# Antibody swaps along an acidic helical face of a DUF3969 protein

A leucine flanked by a run of acidic side chains marked this site on the target, a DUF3969 family protein from Bacilli. The binder was an antibody Fv. Every structure and binding outcome here was computed rather than measured.

Target: MNNKQSLEKIILIKILGIVNALEENLITIEEAEKILFSPYTIELLKTKKVSNEVLDILILGTELEDVLSLIPDKLNDSLSEIKQLSFQLLKQKNKYEIDDKVLR

Starting Fv: VH: EVKLQESGPSLVKPSQTLSLTCSVTGDFIYYHVRSWIRQFPGNRLEYMGFVFNSMYPNYNPSLKSRISITRDTSKNQYYLDLNSVTTEDTAVYYCANIKSGYWGQGTTVTVSS VL: DIELTQSPATLSVTPGNSVSISCRASQSLESDDNKNGLFWYQQKSHESPRLLIKYASTLQSGIPSRFSGSGSGTDFTLSINSVETEDLAVYFCQQRYEANITFGGGTKLEIK

Backbone model:
Amino acid sequence: MNNKQSLEKIILIKILGIVNALEENLITIEEAEKILFSPYTIELLKTKKVSNEVLDILILGTELEDVLSLIPDKLNDSLSEIKQLSFQLLKQKNKYEIDDKVLR
Amino acid sequence: EVKLQESGPSLVKPSQTLSLTCSVTGDFIYYHVRSWIRQFPGNRLEYMGFVFNSMYPNYNPSLKSRISITRDTSKNQYYLDLNSVTTEDTAVYYCANIKSGYWGQGTTVTVSS
Amino acid sequence: DIELTQSPATLSVTPGNSVSISCRASQSLESDDNKNGLFWYQQKSHESPRLLIKYASTLQSGIPSRFSGSGSGTDFTLSINSVETEDLAVYFCQQRYEANITFGGGTKLEIK
Repeated sequence: MNNKQSLEKIILIKILGIVNALEENLITIEEAEKILFSPYTIELLKTKKVSNEVLDILILGTELEDVLSLIPDKLNDSLSEIKQLSFQLLKQKNKYEIDDKVLR
Repeated sequence: EVKLQESGPSLVKPSQTLSLTCSVTGDFIYYHVRSWIRQFPGNRLEYMGFVFNSMYPNYNPSLKSRISITRDTSKNQYYLDLNSVTTEDTAVYYCANIKSGYWGQGTTVTVSS
Repeated sequence: DIELTQSPATLSVTPGNSVSISCRASQSLESDDNKNGLFWYQQKSHESPRLLIKYASTLQSGIPSRFSGSGSGTDFTLSINSVETEDLAVYFCQQRYEANITFGGGTKLEIK
């Protein structure tokens, strides 16, 4: 439970960083897929019992390349939706210390 | 390896709703332009529409008020409903993943009294 | 709607010869990143279509190198070098330049 809440908060922060970098044309959608927006990441986070609400945001991220290629007029809408959903979930999290073991 | 498989009735009466299911194995629904395409007698292909998991369906305007494409990620399935069918809706119906280029085997649907 | 006009409607060829199939779009299919949203499919009798060419010229994995695509803007060509008897099929172009995806009318390749 405790590690789940910390993990979800870290994931939401990473999502926001990636979306901001995509909006500024600093990374490609392919790079975002390699970092976080992949089926591999979703399946891994399912094994860690990450909530469906967080997984649903990641699913939106995995669709960005297809949005760009098929309905490019909706790309900014998709990025904004991912951002707003991430904000809403972060607002529901208590402010507490995060331990990011990936960098340790 | 990806397999797509259509299922549903082969005969539908005029004015009824045609309902088909696409089952996907090997490719997770997360790779995700889920589409329906039909082929009329005489080989003409018609793109019907697609859906994302984000619920952004895009439909062929010629079908706009009659078509619904939905999905169930827990079953790895997606669906076609085509309302108020006529004999002109007689076709082979394919489910396909546009990005990967994988198509199902197709299912023949005849609309007849 | 973007209309795709294929020509010819039917082609007959002796094995070993080469053929070209034309697809003309009613508007340019070239996007701002210079990709052309034009795709080619092969459909053999009693089979579903098979993707051959992506973005006008990129060969799909597993497709023989005798198939190639060229063109840009409104005019595109599928070429088959040294046609084989297994190439008997109907060939379709498809545009994905816009979300209302459309197909050409098809070109039937007959083998003599």

Numbering is sequential along each chain and follows no antibody scheme. Binder residues are labelled heavy or light, and unlabelled residues are the target's.

The leucine, L70, initially lay against heavy V33 and heavy F50 and shared a backbone hydrogen bond with light A99. CDR-H1 reached toward P39 and E43, CDR-H2 covered the stretch from I59 to I71, and heavy K99 of CDR-H3 paired with E65 and D66. Each design was built on the best so far, the baseline.

1. The swaps heavy F52G and heavy N53S removed a CDR-H2 ring lying across E63, D66, V67 and I71 and shortened a residue that touched I59 and hydrogen-bonded to E63. Together they were predicted to disfavor binding. No reliable pose emerged, though losing so broad a contact and loosening the loop were plausible causes.

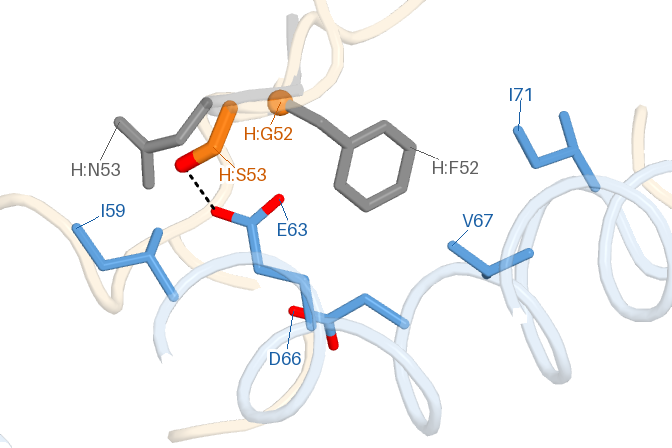
Heavy F52G and heavy N53S near I59, E63, D66, V67 and I71, with old side chains gray, new ones orange and target residues blue. In every panel, a dashed line is a polar contact in that particular model; the discussion ignores those that don't recur across predictions.

2. Heavy V33P changed a CDR-H1 residue resting on D66 and L70, while heavy I98V trimmed a CDR-H3 residue with no stable contact. Predicted binding was better, and this became the baseline. The proline kept D66, the valine grazed L70, and heavy Y31 gained a hydrogen bond to E43. Proline may have steadied the loop, but the two swaps were not tested separately.

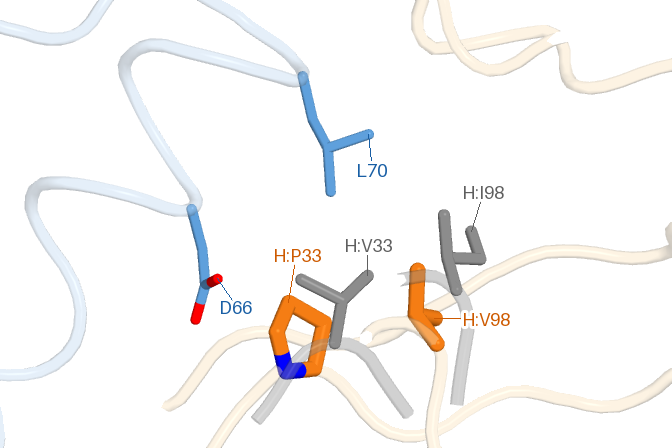
Heavy V33P and heavy I98V beside D66 and L70.

3. Heavy S54N altered a residue brushing L60 and E63, and heavy K99W replaced the lysine that formed salt bridges with E65 and D66 and hydrogen-bonded to S69. Modelled recognition was far poorer. There was no dependable pose to inspect, but a bulky neutral ring probably suited those two carboxylates badly.

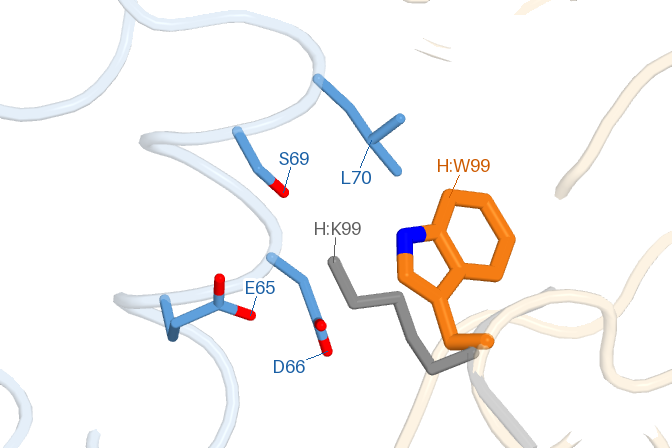
Heavy K99W laid onto the earlier pose, with E65, D66, S69 and L70.

4. Heavy Y30F and heavy Y31F took the hydroxyls from two CDR-H1 tyrosines, hydrogen-bonded to K46 and E43 respectively. Expected affinity was lower. The rings still met I59 and P39, but both bonds and the I42 contact vanished, suggesting that at least one hydroxyl mattered.

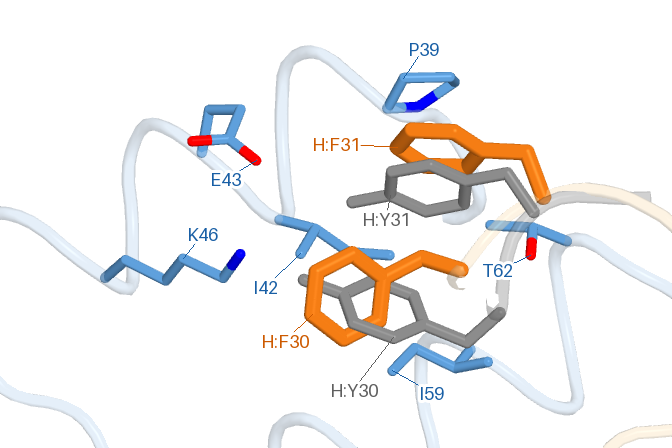
Heavy Y30F and heavy Y31F among P39, I42, E43, K46 and I59.

5. Heavy P33T replaced the proline against D66, and heavy V98I restored isoleucine where valine had grazed L70. The prediction was a loss. Threonine hydrogen-bonded to D66, but the isoleucine made no lasting contact, and the bonds from heavy Y31 to E43 and heavy H32 to D66 disappeared. That fitted the idea that proline positioned its neighbors.

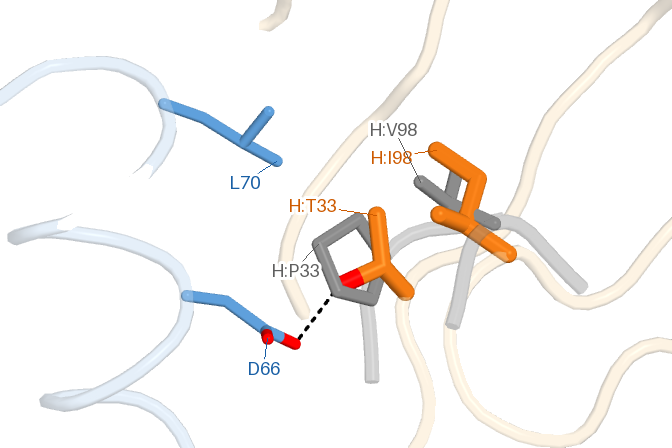
Heavy P33T and heavy V98I beside D66 and L70.

6. Heavy F28S and heavy Y30S removed two CDR-H1 rings, the first against E43, the second against I59 and bonded to K46. The Fv was predicted to grip more loosely. The first serine had no stable partner and the second only skimmed I59 and E63, so both were probably too short to replace the aromatic packing.

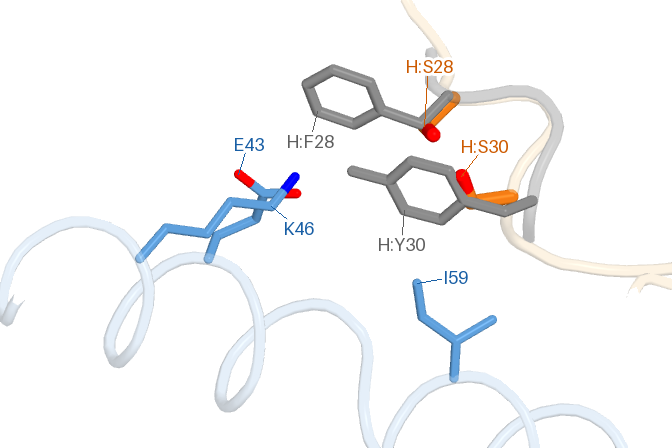
Heavy F28S and heavy Y30S with E43, K46 and I59.

7. Heavy M55I changed a CDR-H2 residue then free of stable contacts, and heavy K99N neutralized the partner of E65 and D66. The pair was computed to disfavor binding. Isoleucine stayed unengaged, while asparagine hydrogen-bonded to D66 without the salt bridges. As with tryptophan, the missing charge was the likely cost.

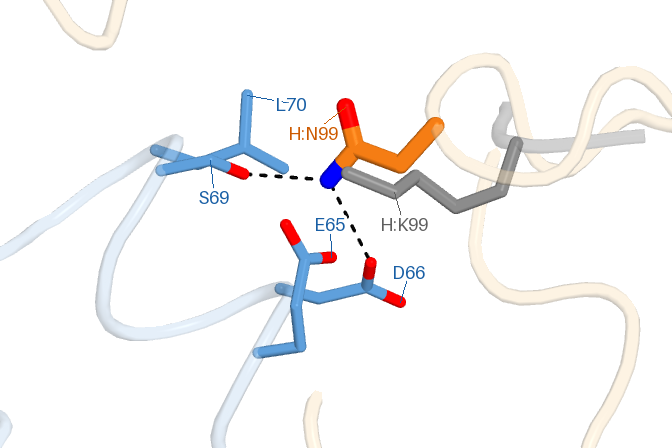
Heavy K99N with E65, D66, S69 and L70.

8. Heavy Y56K and light E98K put lysines at a CDR-H2 position without stable contacts and a CDR-L3 position just reaching L70. Predicted binding improved, and both were carried forward. Neither lysine gained a contact, and heavy N53 and heavy K99 each lost a hydrogen bond, so the contacts did not explain the result. Longer-range attraction to the acidic surface was one possibility.

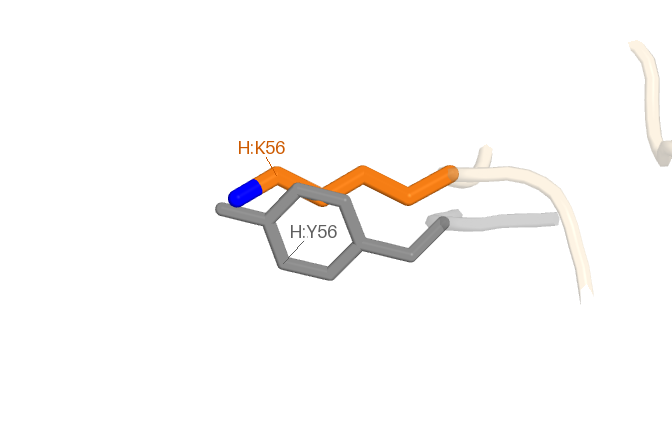
Heavy Y56K, with no target residue near enough to draw.

9. Heavy N53R lengthened a residue touching I59 and backbone-bonded to E63, while light I101A shortened a CDR-L3 residue grazing L70. Modelled recognition was far poorer. Arginine reached L60 and S78 and formed a salt bridge with E63, but the Fv shifted, pulling heavy Y30 off K46 and I59 and heavy Y31 off P39. The new contacts apparently could not repay that displacement.

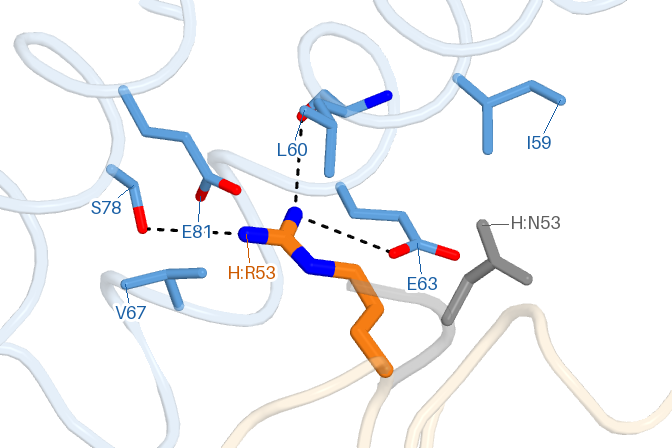
Heavy N53R among I59, L60, E63 and S78.

10. Heavy N53Y put a ring at that same position by I59 and E63, and heavy M55G removed a side chain now resting on V67 and I71. Expected affinity was about the same, so the baseline stood. Tyrosine kept I59 and heavy K56 found E81, but the methionine packing went, as did hydrogen bonds from heavy Y30 and heavy H32. Gains and losses may have cancelled.

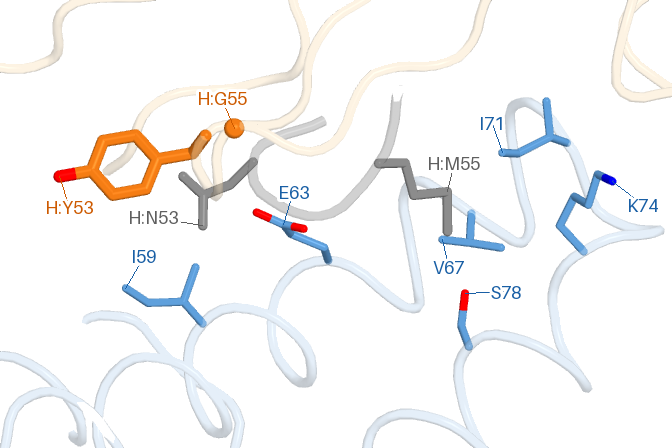
Heavy N53Y and heavy M55G with I59, E63, V67 and I71.

11. Heavy Y31I replaced the tyrosine that lay on P39 and I42 and bonded to E43, and heavy H32F replaced the histidine bonded to D66. The prediction was a large loss. Isoleucine retained only P39, and phenylalanine found no stable partner. Neither side chain could donate a hydrogen bond, which probably left both acids poorly matched.

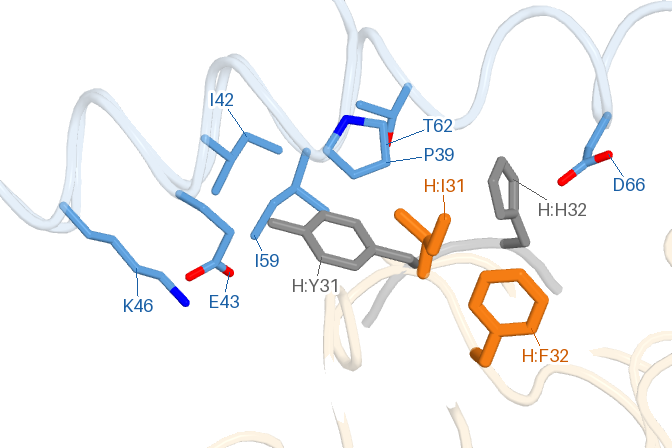
Heavy Y31I and heavy H32F with P39, I42, E43 and D66.

12. Heavy S54A changed a serine touching L60 and bonded to E63, and light Y55I replaced a CDR-L2 tyrosine bonded to E65 and resting on S69. The modelled grip was looser. Alanine kept L60 and made a backbone bond to E63, whereas isoleucine lost both partners. Either missing hydroxyl, or the lost ring, could have been responsible.

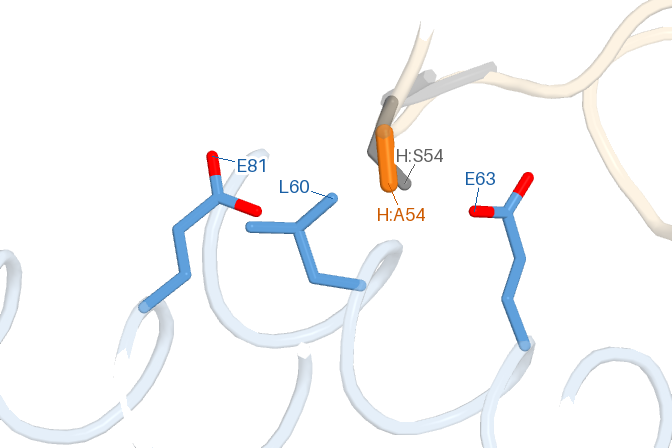
Heavy S54A with L60, E63 and E81.

13. Heavy F50R replaced a CDR-H2 ring against L70 and I71, and light Y55R replaced the tyrosine at E65 and S69. Together they were predicted to disfavor binding strongly. No trustworthy pose resulted, but burying a charge against leucine and isoleucine would plausibly be costly even on an acidic target.

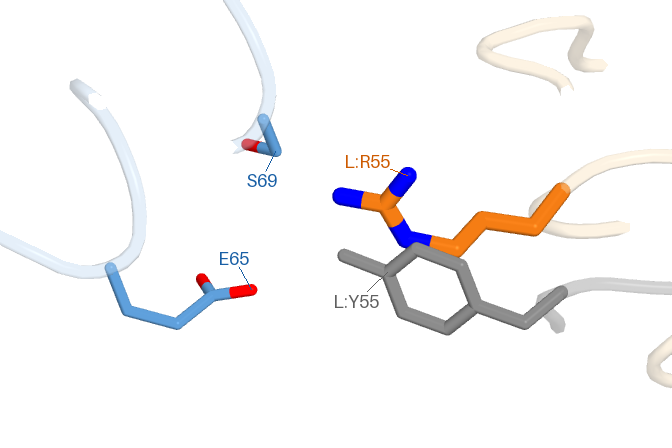
Light Y55R beside E65 and S69.

14. Heavy N53Y returned to the position by I59 and E63, now with light S31Y at a CDR-L1 position lacking stable contacts. Predicted binding was better, making this the baseline. Heavy Y53 preserved the asparagine's contacts, while light Y31 bonded to E65 and lay on L68 and S69, and light D32 also met L68. The wider light-chain footprint seemed the likelier cause, although it was never tested alone.

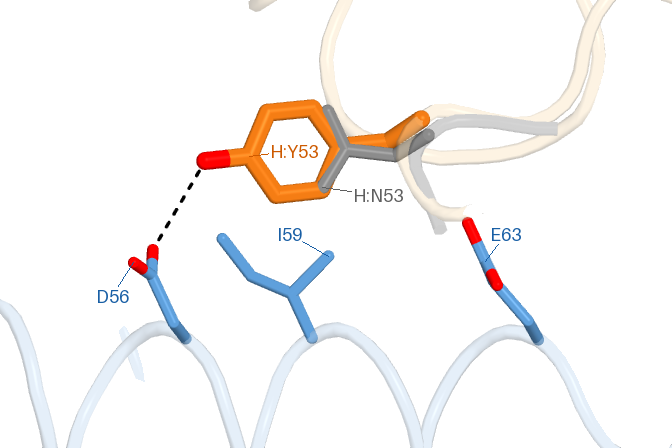
Heavy N53Y with D56, I59 and E63.

15. Heavy F52W enlarged the ring spanning E63, D66, V67, L70 and I71, and heavy Y53L replaced the ring on I59. Modelled recognition was about equal, and neither swap was kept. Tryptophan held all but L70, while leucine added D56 and L60 and retained the backbone bond to E63. Both positions seemed to tolerate other large hydrophobic side chains, at least in combination.

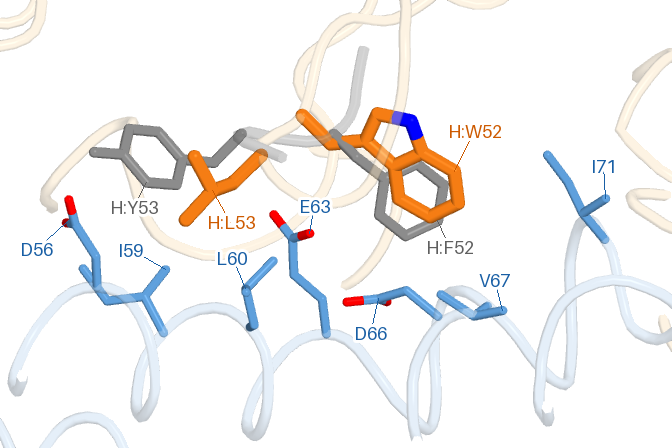
Heavy F52W and heavy Y53L with D56, I59, L60, E63, D66, V67 and I71.

16. Heavy H32G removed the histidine bonded to D66, and heavy N58D charged a CDR-H2 residue at the edge of I71. Expected affinity was lower. Glycine merely brushed D66, and aspartate remained marginal at I71. The lost bond, a floppier loop or added negative charge could each have contributed.

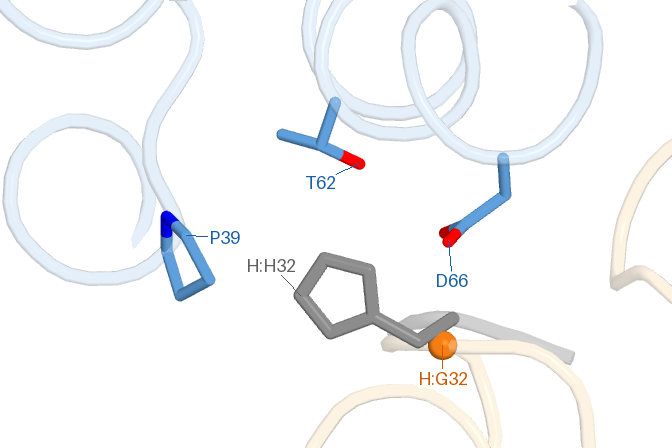
Heavy H32G with P39, T62 and D66.

17. Heavy Y30H and heavy Y53F changed two tyrosines on I59, the first also bonded to K46. The prediction was a loss. Both new rings kept I59 and the backbone bond to E63 survived, but the K46 bond went. This echoed phenylalanine and serine at heavy position 30, hinting that tyrosine's reach and hydroxyl were useful there.

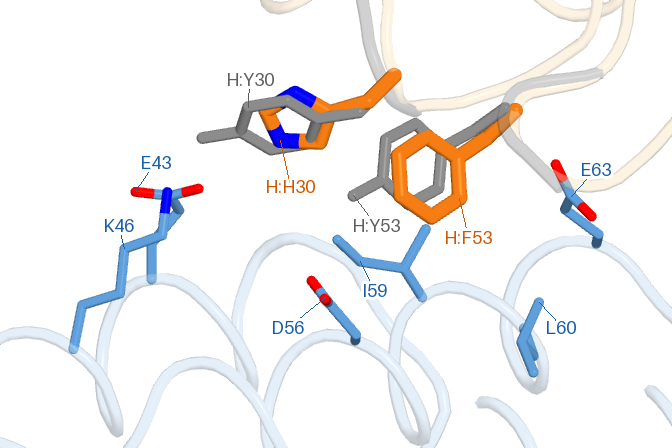
Heavy Y30H and heavy Y53F with K46, I59 and E63.

18. Heavy H32E put an acid in place of the histidine bonded to D66, and heavy M55G removed the methionine on I71. The Fv was predicted to grip far more loosely. Neither new residue held the target, and the pose moved, detaching heavy F28 from E43 and heavy Y30 from K46 and I59. Because the glycine had appeared in a neutral design, repulsion from D66 was the stronger suspect.

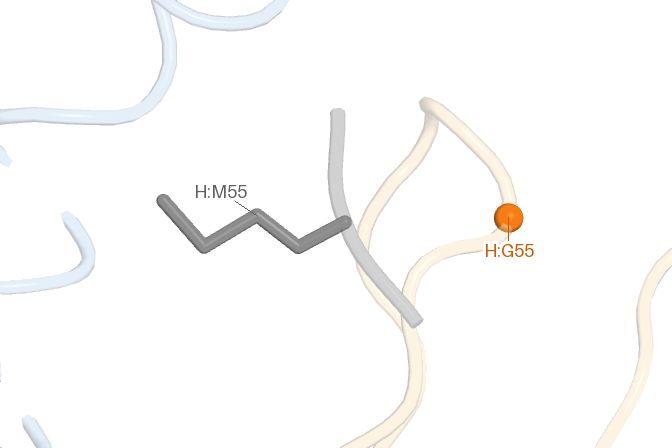
Heavy M55G with the old binder laid onto the new pose and no target residue near enough to draw.

Design 14 was the best overall, with a confidently modelled interface and far better predicted binding than the start. It carried V33P, N53Y, Y56K and I98V in the heavy chain, and S31Y and E98K in the light chain.

Final Fv: VH: EVKLQESGPSLVKPSQTLSLTCSVTGDFIYYHPRSWIRQFPGNRLEYMGFVFYSMKPNYNPSLKSRISITRDTSKNQYYLDLNSVTTEDTAVYYCANVKSGYWGQGTTVTVSS VL: DIELTQSPATLSVTPGNSVSISCRASQSLEYDDNKNGLFWYQQKSHESPRLLIKYASTLQSGIPSRFSGSGSGTDFTLSINSVETEDLAVYFCQQRYKANITFGGGTKLEIK

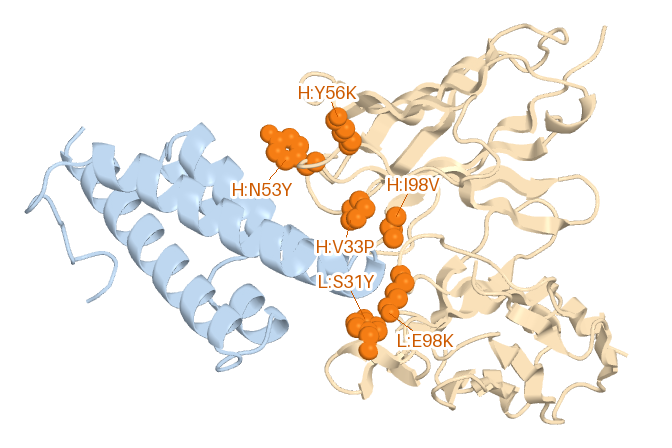
The final complex, with the target pale blue, the binder pale orange and side chains that differ from the start as orange spheres.

Since the swaps came in pairs, preferences at single positions remain inferences. Opposite the target's charged residues, the predictions favored hydrogen-bonding or oppositely charged partners: heavy Y30 for K46, heavy Y31 for E43, heavy H32 for D66, heavy S54 for E63 and heavy K99 by E65 and D66. They also favored proline at heavy 33, tyrosines at light 31 and light 55, and lysines at the rim.

Over V67, L70 and I71, the predictions favored aromatic rings at heavy 50 and heavy 52, with an uncharged residue at heavy 53 against I59. They argued against shrinking those rings or the ones in CDR-H1, neutralizing heavy K99, placing an acid beside D66, or putting arginine at heavy 50 or heavy 53.